# Reading an antibody interface on a RimJ/RimL-family acetyltransferase

The target is a protein N-acetyltransferase of the RimJ/RimL family from Thalassobacillus, and the binder is an antibody Fv with residues numbered sequentially along each chain.

Target sequence: MFIETERLHIRTFTLQDAQLLMENKSRFFLEKKINYTKEWPSDGLLAWLPLYVESLEADNQEFGFGPWYTTVRSGTALVGDIGFKAVSFYKEQREISYSVVASKRGRGYAQEAVSALTAWAFNQHISLITAQCDRYNTPSLQVLKKCGYRLYGKEGTILLFKKERNRHE

Starting design (heavy chain, then light chain): VH: EVQLQQSGAELVKPGSSVKISCKTSGDTFRYRALNWVKQSHGKSLEWIGNILPFFDKSRYNQKFKGKATLTVDKSSSTAYIQLNSLTSEDSAVYYCARPGSGPDPFRKYYFGYWGQGTTLTVSS VL: DIVMTQSPASLSASVGDTVTITCRASEFIRKYLTWYQQKQGGSPQLLVYAASKLADAVPSRFSGSGSGTQFSLKINRLQPEDFGTYYCQHLKNYRIAFGGGTKLEIK

The predicted pose of the binder on its target:
Amino acid sequence: MFIETERLHIRTFTLQDAQLLMENKSRFFLEKKINYTKEWPSDGLLAWLPLYVESLEADNQEFGFGPWYTTVRSGTALVGDIGFKAVSFYKEQREISYSVVASKRGRGYAQEAVSALTAWAFNQHISLITAQCDRYNTPSLQVLKKCGYRLYGKEGTILLFKKERNRHE
Amino acid sequence: EVQLQQSGAELVKPGSSVKISCKTSGDTFRYRALNWVKQSHGKSLEWIGNILPFFDKSRYNQKFKGKATLTVDKSSSTAYIQLNSLTSEDSAVYYCARPGSGPDPFRKYYFGYWGQGTTLTVSS
Amino acid sequence: DIVMTQSPASLSASVGDTVTITCRASEFIRKYLTWYQQKQGGSPQLLVYAASKLADAVPSRFSGSGSGTQFSLKINRLQPEDFGTYYCQHLKNYRIAFGGGTKLEIK
Repeated sequence: MFIETERLHIRTFTLQDAQLLMENKSRFFLEKKINYTKEWPSDGLLAWLPLYVESLEADNQEFGFGPWYTTVRSGTALVGDIGFKAVSFYKEQREISYSVVASKRGRGYAQEAVSALTAWAFNQHISLITAQCDRYNTPSLQVLKKCGYRLYGKEGTILLFKKERNRHE
Repeated sequence: EVQLQQSGAELVKPGSSVKISCKTSGDTFRYRALNWVKQSHGKSLEWIGNILPFFDKSRYNQKFKGKATLTVDKSSSTAYIQLNSLTSEDSAVYYCARPGSGPDPFRKYYFGYWGQGTTLTVSS
Repeated sequence: DIVMTQSPASLSASVGDTVTITCRASEFIRKYLTWYQQKQGGSPQLLVYAASKLADAVPSRFSGSGSGTQFSLKINRLQPEDFGTYYCQHLKNYRIAFGGGTKLEIK
């Protein structure tokens, strides 16, 4: 399953894709026809993938509600990762998380990916998406604001954002 | 820092009802599920249920259905647990609790923040 | 429902001792096991999560281990401030259970 934007393909991990990336990064790049890069996967994504695999094994309806990887539409370059984490007992709420590799930052890719995946989620059973961002991470703050996420609180240095489903806006 | 501030100790008669409050800081209240936990005799911990104010939805441990009712007042960022038809078995410390924030993917699998607890004594 | 069985229910030990507390799950729970410490008069506080990861500011004399159904909390070089009650907890996939607690008394 993938989402196509103006410049991006945003693809969800299958169980096999997640396992392959964790076990053999080079083979993942080769099989997915993505140019090799040292910048990815991050330690954060590698910590995320096992939890996603467990969620899929427990409930195949969790497919698409975990990590996705992002590539340029007209090429083979990796851009980063994006996706959802469960944060409560309520399936209608997810937390969005995203990362762009250093060499691809500053080009609006995160904003494009966040906007597209947010819209996709609101067309599913999701009605509330939250996000968190360190207050010193100015690029990420701008992405959330430009995608219509609104600040609702803070905990230490972490700023807390939300976006509610709006049927047309 | 996150604070979960609970109402003070209650001494009540059997058969009555009591309402215990938990106030949270800022708008974190509306978008975060708040859990309630009973601690009997300073030992056993039991999950009572949770509530997410944004959805106006609550979930209960089956043991506490009919005993506990979880509600919220969004204007004051305050959650409540109401305990009905009180008996000596309801004498306990009641906590509100929730997961924390941050990048650790395991944070949602434990309660990082706890209220100070509210002691309920049901005595004739 | 998942049942968490904690042992021992109480334990007396001297300062400087090493103690081990166990928690057994009624079914396979991987690493979704948390330990809390509750000092007298206080609320439960996070001690160990994901079976073996120490929470911030927790002394390294604490260690958690285990996976699957059997888990342990070990306290080396027991200190007077370690007195209190310890709870294990499982929470995953909308299921939650606490262990019965272990009261640690220092002699």

Every structure and binding outcome given here is computed by structure-based modelling; none has been measured.

## 1. Heavy-chain Y31P+F55W+Y113W with light-chain Y32N

The parent is the starting design. In its CDR-H1, heavy-chain Y31 packs on target L128, Y152 and K162, hydrogen-bonds to K162 and E164, and makes a backbone hydrogen bond to Q93. Heavy-chain F55, in CDR-H2, packs on target Y90, E92 and Q93. Heavy-chain Y113, in CDR-H3, only grazes E155, while light-chain Y32, in CDR-L1, packs on L51 and E54 and hydrogen-bonds to E54. Is the variant with all four edits a stronger or weaker binder than the parent?

Prediction: Weaker, by a large margin. The parent stays.

The model cannot place the variant reliably, so its new contacts are unknown. Three of the four edits replace residues with substantial contacts, and nothing here separates their effects.

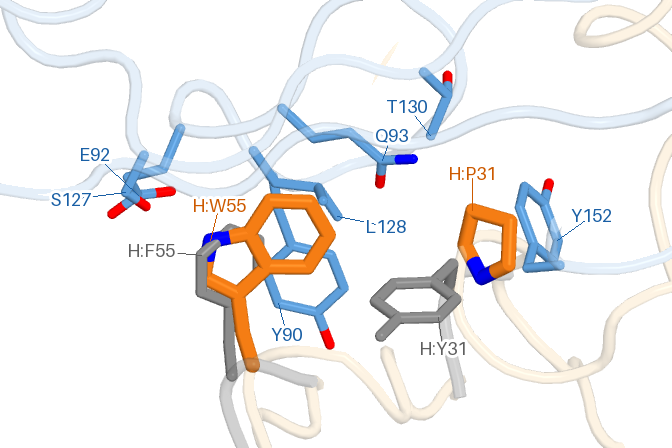
Heavy-chain F55W and Y31P laid onto the parent's pose, near target Y90, Q93, L128 and Y152, with old side chains gray, new ones orange and target residues blue. The close-ups each come from a single predicted structure, whose polar contacts are dashed; the text counts only contacts that most of the models share.

## 2. Heavy-chain K57V

Heavy-chain K57 sits in CDR-H2. It forms a salt bridge with target E92, packs on Y90 and makes a backbone hydrogen bond to Y90. Would the K57V variant be preferred over the parent for engaging the target?

Prediction: No, the parent binds better, and it is kept.

V57 packs on target F89 and Y90, and light-chain Y94 gains contacts with S88, including a hydrogen bond to its backbone. The likely cost is charge: valine cannot pair with acidic E92, and the added packing does not seem to make up for that.

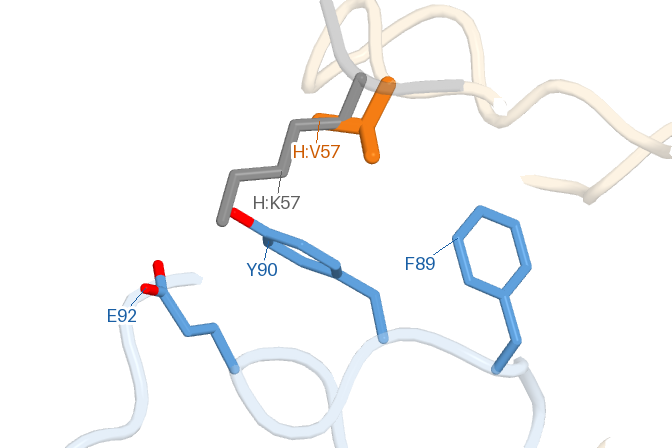
Heavy-chain K57V beside target F89, Y90 and E92.

## 3. Heavy-chain Y31V+A33T+S101P with light-chain Y32S

Heavy-chain Y31 has the contacts described in the first problem, as does light-chain Y32. Heavy-chain A33, also in CDR-H1, lies lightly against target S88 and Y90. Heavy-chain S101, in CDR-H3, packs on E155 and hydrogen-bonds to it. What's the effect of the four edits together on binding to the target?

Prediction: Neutral. The parent carries on unchanged.

V31 keeps the backbone hydrogen bond to Q93 and the packing on L128 and Y152, but loses its contacts with K162 and E164. T33 now packs on S88 and Y90, P101 still packs on E155 without the hydrogen bond, and S32 keeps its hydrogen bond to E54. Some neighboring contacts also disappear. Gains and losses may offset one another, though the group cannot show what each edit contributes.

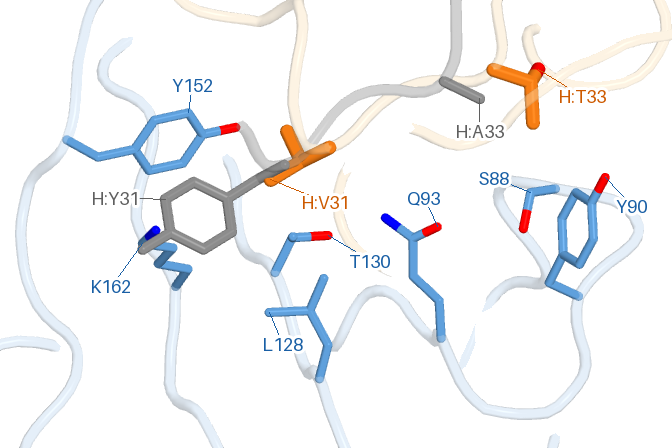
Heavy-chain Y31V and A33T near target S88, Y90, Q93, L128 and Y152.

## 4. Heavy-chain Y31Q

Here heavy-chain Y31 changes alone, from an aromatic residue to a polar amide. The tyrosine's partners are target Q93, L128, Y152, K162 and E164. Does the Y31Q variant hold on to the target more tightly?

Prediction: Seemingly not; its grip loosens greatly. The parent remains in place.

No trustworthy placement emerges for Q31. A plausible reason is that glutamine offers a poorer apolar surface to L128 and Y152. Valine, tolerated here within a group, keeps that apolar character.

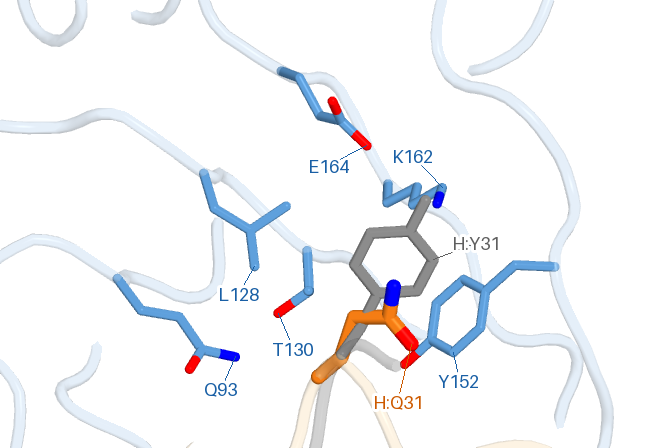
Heavy-chain Y31Q near target Q93, L128, Y152, K162 and E164.

## 5. Heavy-chain F54Q

Heavy-chain F54, in CDR-H2, packs on target L128 and E164. The edit exchanges its aromatic ring for a polar side chain. Describe how the F54Q variant binds the target compared with the parent.

Prediction: It binds much more weakly than the parent, which is retained.

The variant's pose is too uncertain to read contacts from. Losing a large hydrophobic side chain beside L128 probably contributes.

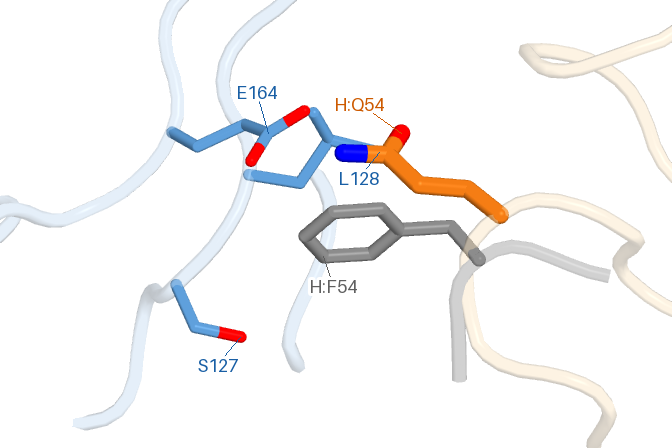
Heavy-chain F54Q laid onto the parent's pose, near target S127, L128 and E164.

## 6. Heavy-chain N50L

Heavy-chain N50 is another CDR-H2 residue. It packs on target F89 and hydrogen-bonds to Y90. Leucine is similar in size but purely hydrophobic. Say we engineer N50L into the binder. Gain, loss, or no real change in binding?

Prediction: Loss, and a large one. The parent is not replaced.

The model offers no dependable view of L50 at the interface. Leucine's side chain cannot hydrogen-bond to Y90, which likely matters even with apolar F89 nearby.

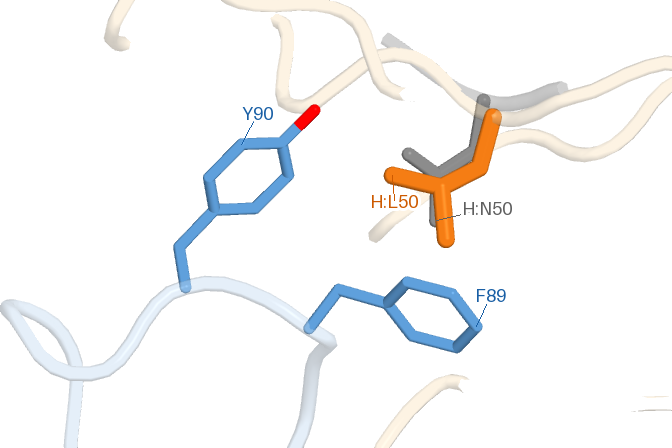
Heavy-chain N50L laid onto the parent's pose, near target F89 and Y90.

## 7. Heavy-chain P103K

Heavy-chain P103 lies in CDR-H3 and makes only slight contact with target K85 and Q132. The edit puts a long, positively charged side chain there. Is the P103K variant a stronger or weaker binder than the parent?

Prediction: Weaker, again by a large margin, so the parent holds its place.

The bound arrangement of K103 cannot be modelled with confidence. Repulsion between two lysines, K103 and target K85, is one possible reason, but the proline's slight contacts do not explain so large a drop.

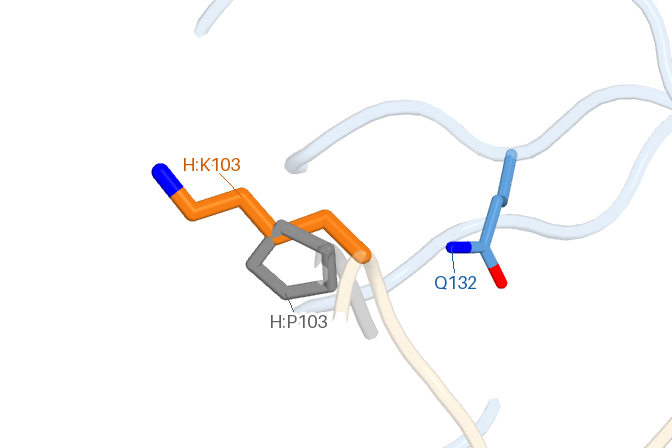
Heavy-chain P103K laid onto the parent's pose, near target Q132.

## 8. Heavy-chain K108P

Heavy-chain K108, in CDR-H3, packs on target A86 and hydrogen-bonds to that residue's backbone. Proline removes both the charge and the long side chain. Would the K108P variant be preferred over the parent for engaging the target?

Prediction: Yes, it binds better. K108P is carried forward, and this variant becomes the parent.

P108 gives up the contacts with A86 and packs on V87 instead. A compact apolar residue against valine may suit this spot better than a charged one, even at the price of a hydrogen bond.

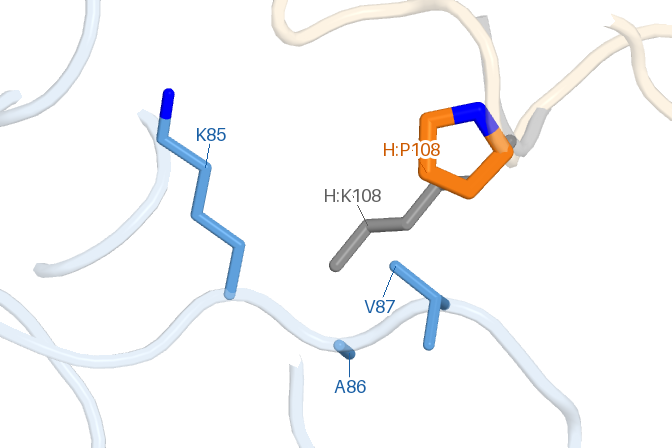
Heavy-chain K108P near target K85, A86 and V87.

## 9. Heavy-chain F54L+F55L with light-chain R30Y+N93G

Both CDR-H2 phenylalanines become leucine: heavy-chain F54 packs on target L128 and E164, and F55 on Y90, E92 and Q93. Light-chain R30, in CDR-L1, packs on E54 and forms salt bridges with E54 and E57. Light-chain N93, in CDR-L3, just brushes A58. What's the effect of these edits on binding to the target?

Prediction: Negative, and strongly so. The parent with K108P stays.

No reliable pose is available for any edited residue. Two aromatic rings and a charge-paired arginine go at once, so the loss cannot be assigned to one of them.

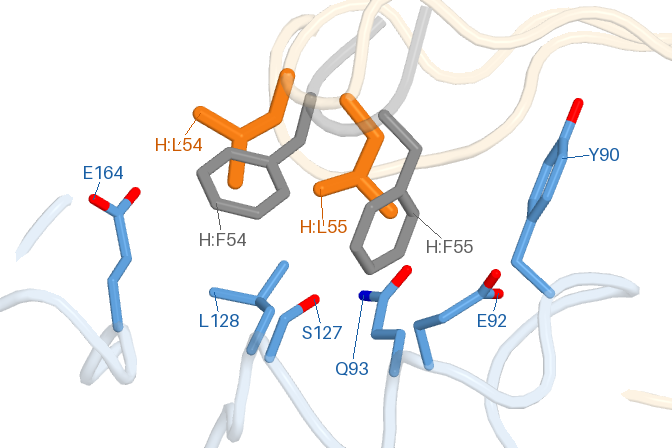
Heavy-chain F55L and F54L near target Y90, E92, Q93, L128 and E164.

## 10. Heavy-chain F54L+F55M+Y113F with light-chain R30I

Heavy-chain F54 and F55 and light-chain R30 have the same contacts as in the previous problem. Heavy-chain Y113, in CDR-H3, only skims target E155. Does this variant hold on to the target more tightly?

Prediction: Seemingly not; its grip weakens severely. The parent is unchanged.

The modelled placement is again too unsure to interpret. Leucine and methionine are hydrophobic but not aromatic, which may count against them here, yet the loss of arginine's charge is an equally open explanation.

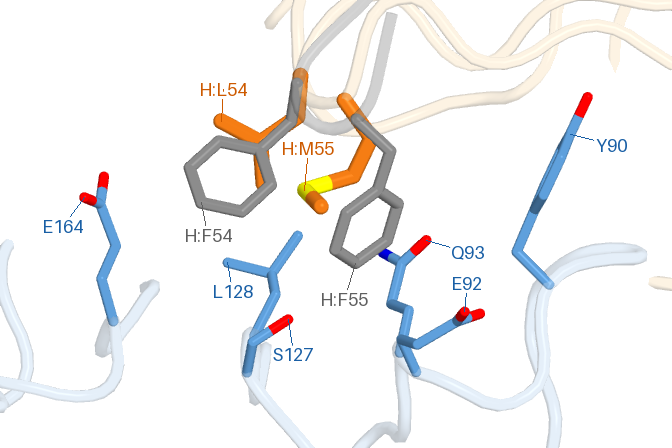
Heavy-chain F55M and F54L laid onto the parent's pose, near target Y90, E92, Q93, L128 and E164.

## 11. Heavy-chain R32F

Heavy-chain R32, in CDR-H1, forms a salt bridge with target E155. Phenylalanine swaps that charge for an aromatic ring. Describe how the R32F variant binds the target compared with the parent.

Prediction: It binds more tightly than the parent. R32F joins K108P in the new parent.

F32 packs on target L160. Nearby, heavy-chain Y113 now packs on E155 and hydrogen-bonds to it, while T28 shifts its packing from Y152 to E155. Hydrophobic contact with L160 probably helps, and E155 still has polar and charged partners without R32.

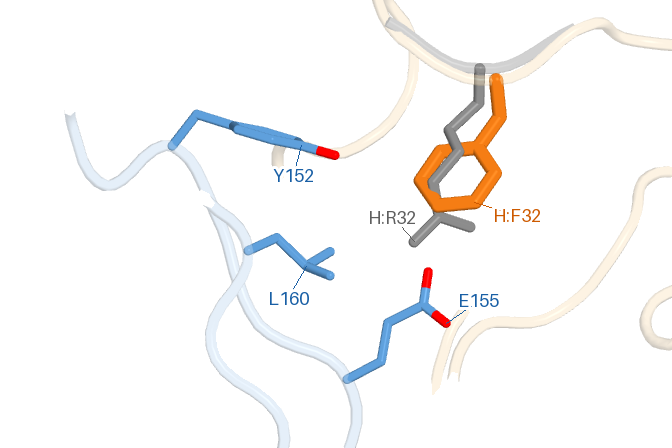
Heavy-chain R32F near target Y152, E155 and L160.

## 12. Heavy-chain R30L+S58T+G112T with light-chain L91Y

Heavy-chain R30 in CDR-H1 and G112 in CDR-H3 have no steady contact with the target. Heavy-chain S58, in CDR-H2, touches Y90 only lightly. Light-chain L91, in CDR-L3, packs on F89. Say we engineer all four edits into the binder. Gain, loss, or no real change in binding?

Prediction: Gain. All four edits are carried forward in the new parent.

Y91 still packs on F89, and the three heavy-chain sites keep the contact status they had. Elsewhere, heavy-chain F55 gains packing on L128, S101 on I158 and Y109 on F89, while T28 loses its packing on E155 and light-chain Y32 its hydrogen bond to E54. An aromatic pairing of Y91 with F89 may help, but the edits are not tested apart.

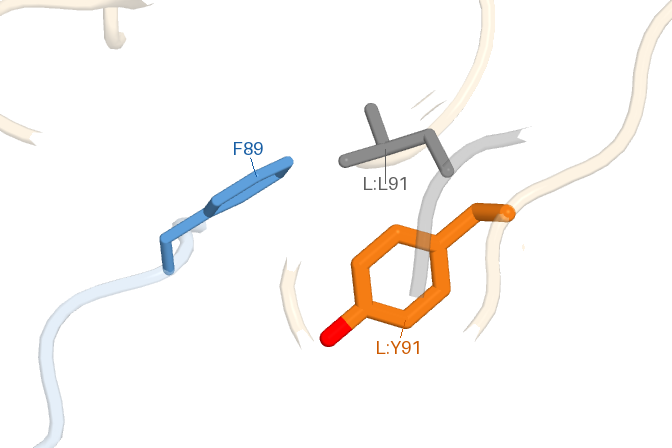
Light-chain L91Y beside target F89.

## 13. Heavy-chain D27N

Heavy-chain D27, in CDR-H1, sits loosely near target Y152, G153 and K154. Asparagine is nearly the same size but uncharged. Is the D27N variant a stronger or weaker binder than the parent?

Prediction: Neither, about on par with it. The parent stays.

N27 keeps light contact with Y152 and G153 but not K154. Removing the negative charge seems to matter little where contact is this slight.

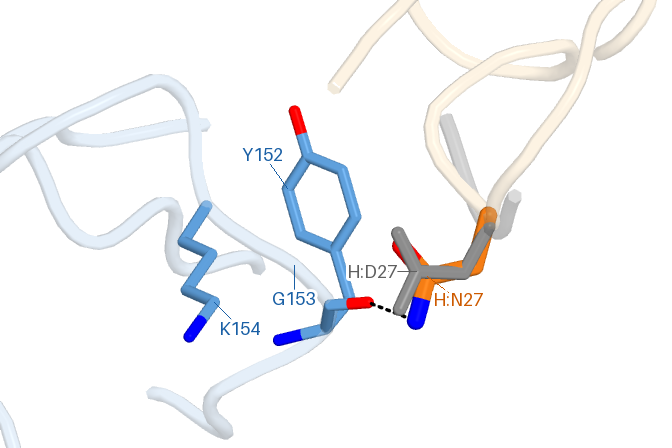
Heavy-chain D27N near target Y152, G153 and K154.

## 14. Heavy-chain Y31D+R98H+S101H+P103E

Heavy-chain Y31 packs on target L128, Y152 and K162, hydrogen-bonds to K162 and keeps its backbone hydrogen bond to Q93. In CDR-H3, R98 forms a salt bridge with E155; S101 packs on E155 and I158 and hydrogen-bonds to E155 through both side chain and backbone; P103 lies lightly by K85 and Q132. Would this variant be preferred over the parent for engaging the target?

Prediction: No, the parent binds far better and is kept.

The variant has no pose firm enough to show new contacts. The edits disturb several established contacts together, so the cause cannot be narrowed to one.

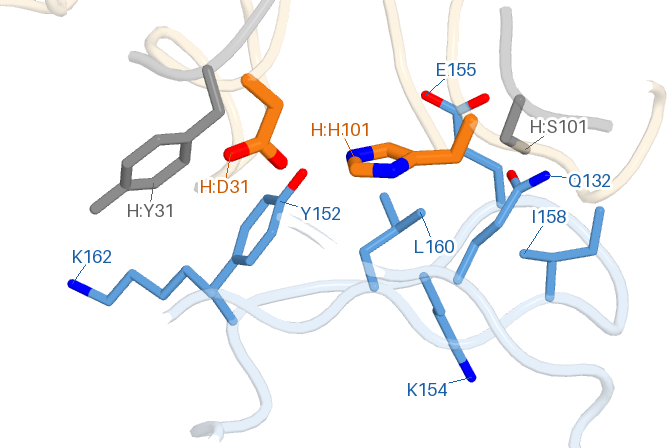
Heavy-chain Y31D and S101H laid onto the parent's pose, near target Y152, E155, I158 and K162.

## 15. Heavy-chain N50D

Heavy-chain N50 packs on target F89 and hydrogen-bonds to Y90 through both its side chain and its backbone. Aspartate is close in size and still polar, but negatively charged. What's the effect of N50D on binding to the target?

Prediction: Neutral. The parent is not replaced.

D50 keeps both hydrogen bonds to Y90 and packs on Y90 rather than F89. Heavy-chain W47, S101 and P105 each lose a packing contact. Retained hydrogen bonding may explain why aspartate is tolerated where leucine is not.

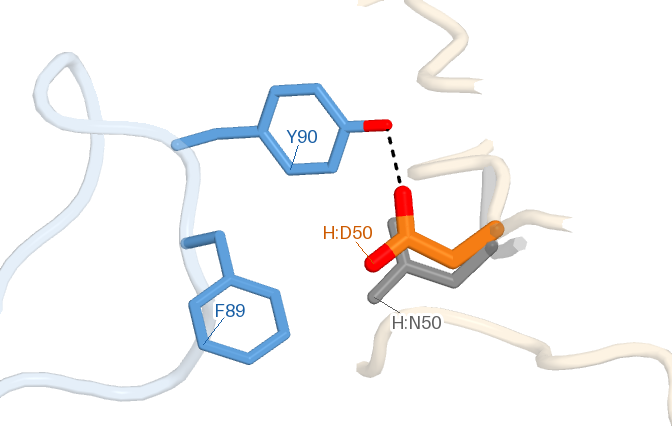
Heavy-chain N50D near target F89 and Y90.

## 16. Heavy-chain T28L+L52P+S101T+P105I

Heavy-chain T28, in CDR-H1, lightly touches target Y152, E155 and L160. L52, in CDR-H2, packs on Y90. In CDR-H3, S101 has the E155 and I158 contacts already described, and P105 packs on A47 and L51. Does this variant hold on to the target more tightly?

Prediction: Seemingly not; its grip loosens. The parent stands.

L28 packs on Y152, P52 still packs on Y90, T101 adds packing on Q132, and I105 packs on W48, L51 and K85. However, the unedited N50 loses both hydrogen bonds to Y90. That loss may outweigh the added packing, though no single edit can be blamed.

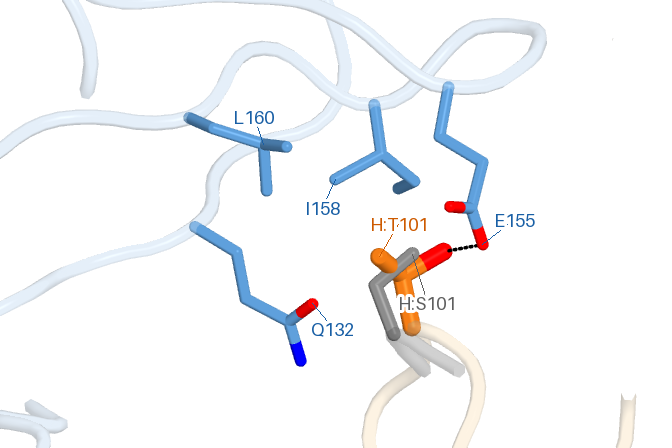
Heavy-chain S101T near target Q132, E155, I158 and L160.

## The final design

The best predicted binder is the variant from problem 12, carrying heavy-chain K108P, R32F, R30L, S58T and G112T with light-chain L91Y. It is predicted to bind far better than the starting design.

Final design (heavy chain, then light chain): VH: EVQLQQSGAELVKPGSSVKISCKTSGDTFLYFALNWVKQSHGKSLEWIGNILPFFDKTRYNQKFKGKATLTVDKSSSTAYIQLNSLTSEDSAVYYCARPGSGPDPFRPYYFTYWGQGTTLTVSS VL: DIVMTQSPASLSASVGDTVTITCRASEFIRKYLTWYQQKQGGSPQLLVYAASKLADAVPSRFSGSGSGTQFSLKINRLQPEDFGTYYCQHYKNYRIAFGGGTKLEIK

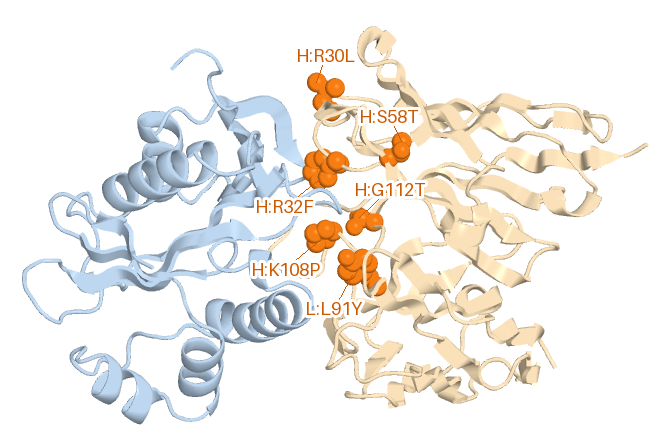
The whole final complex, with the target pale blue, the binder pale orange and the side chains that differ from the start shown as orange spheres.

## What this target wants from a binder

The predictions favor a heavy-chain-led interface. Around target L128 and Y152, heavy-chain position 31 favors an apolar surface: tyrosine serves well, valine is tolerated within a group, and glutamine alone is costly. Position 54 favors phenylalanine over glutamine. Leucine there, and every replacement of F55, appears only in groups that fare far worse, so keeping both rings is the cautious choice.

Near target Y90, position 50 favors a small polar side chain that can hydrogen-bond: asparagine or aspartate, not leucine. Position 57 favors a positive charge to meet E92. R98 and R107 likewise pair with E155 and E95 in the final model, but R98 changes only within a group and R107 never does.

Hydrophobic side chains are favored at two positions where charged ones stood: phenylalanine at 32, facing L160, and proline at 108, facing V87. Tyrosine at light-chain position 91 is compatible with F89, though its own benefit is unproven.

The predictions advise against lysine at heavy-chain position 103, near K85, and against polar replacements for the aromatic residues beside L128. They also suggest that a lost salt bridge or hydrogen bond can be worth accepting when a well-matched hydrophobic contact replaces it, as at 32 and 108, but not everywhere, as K57V shows.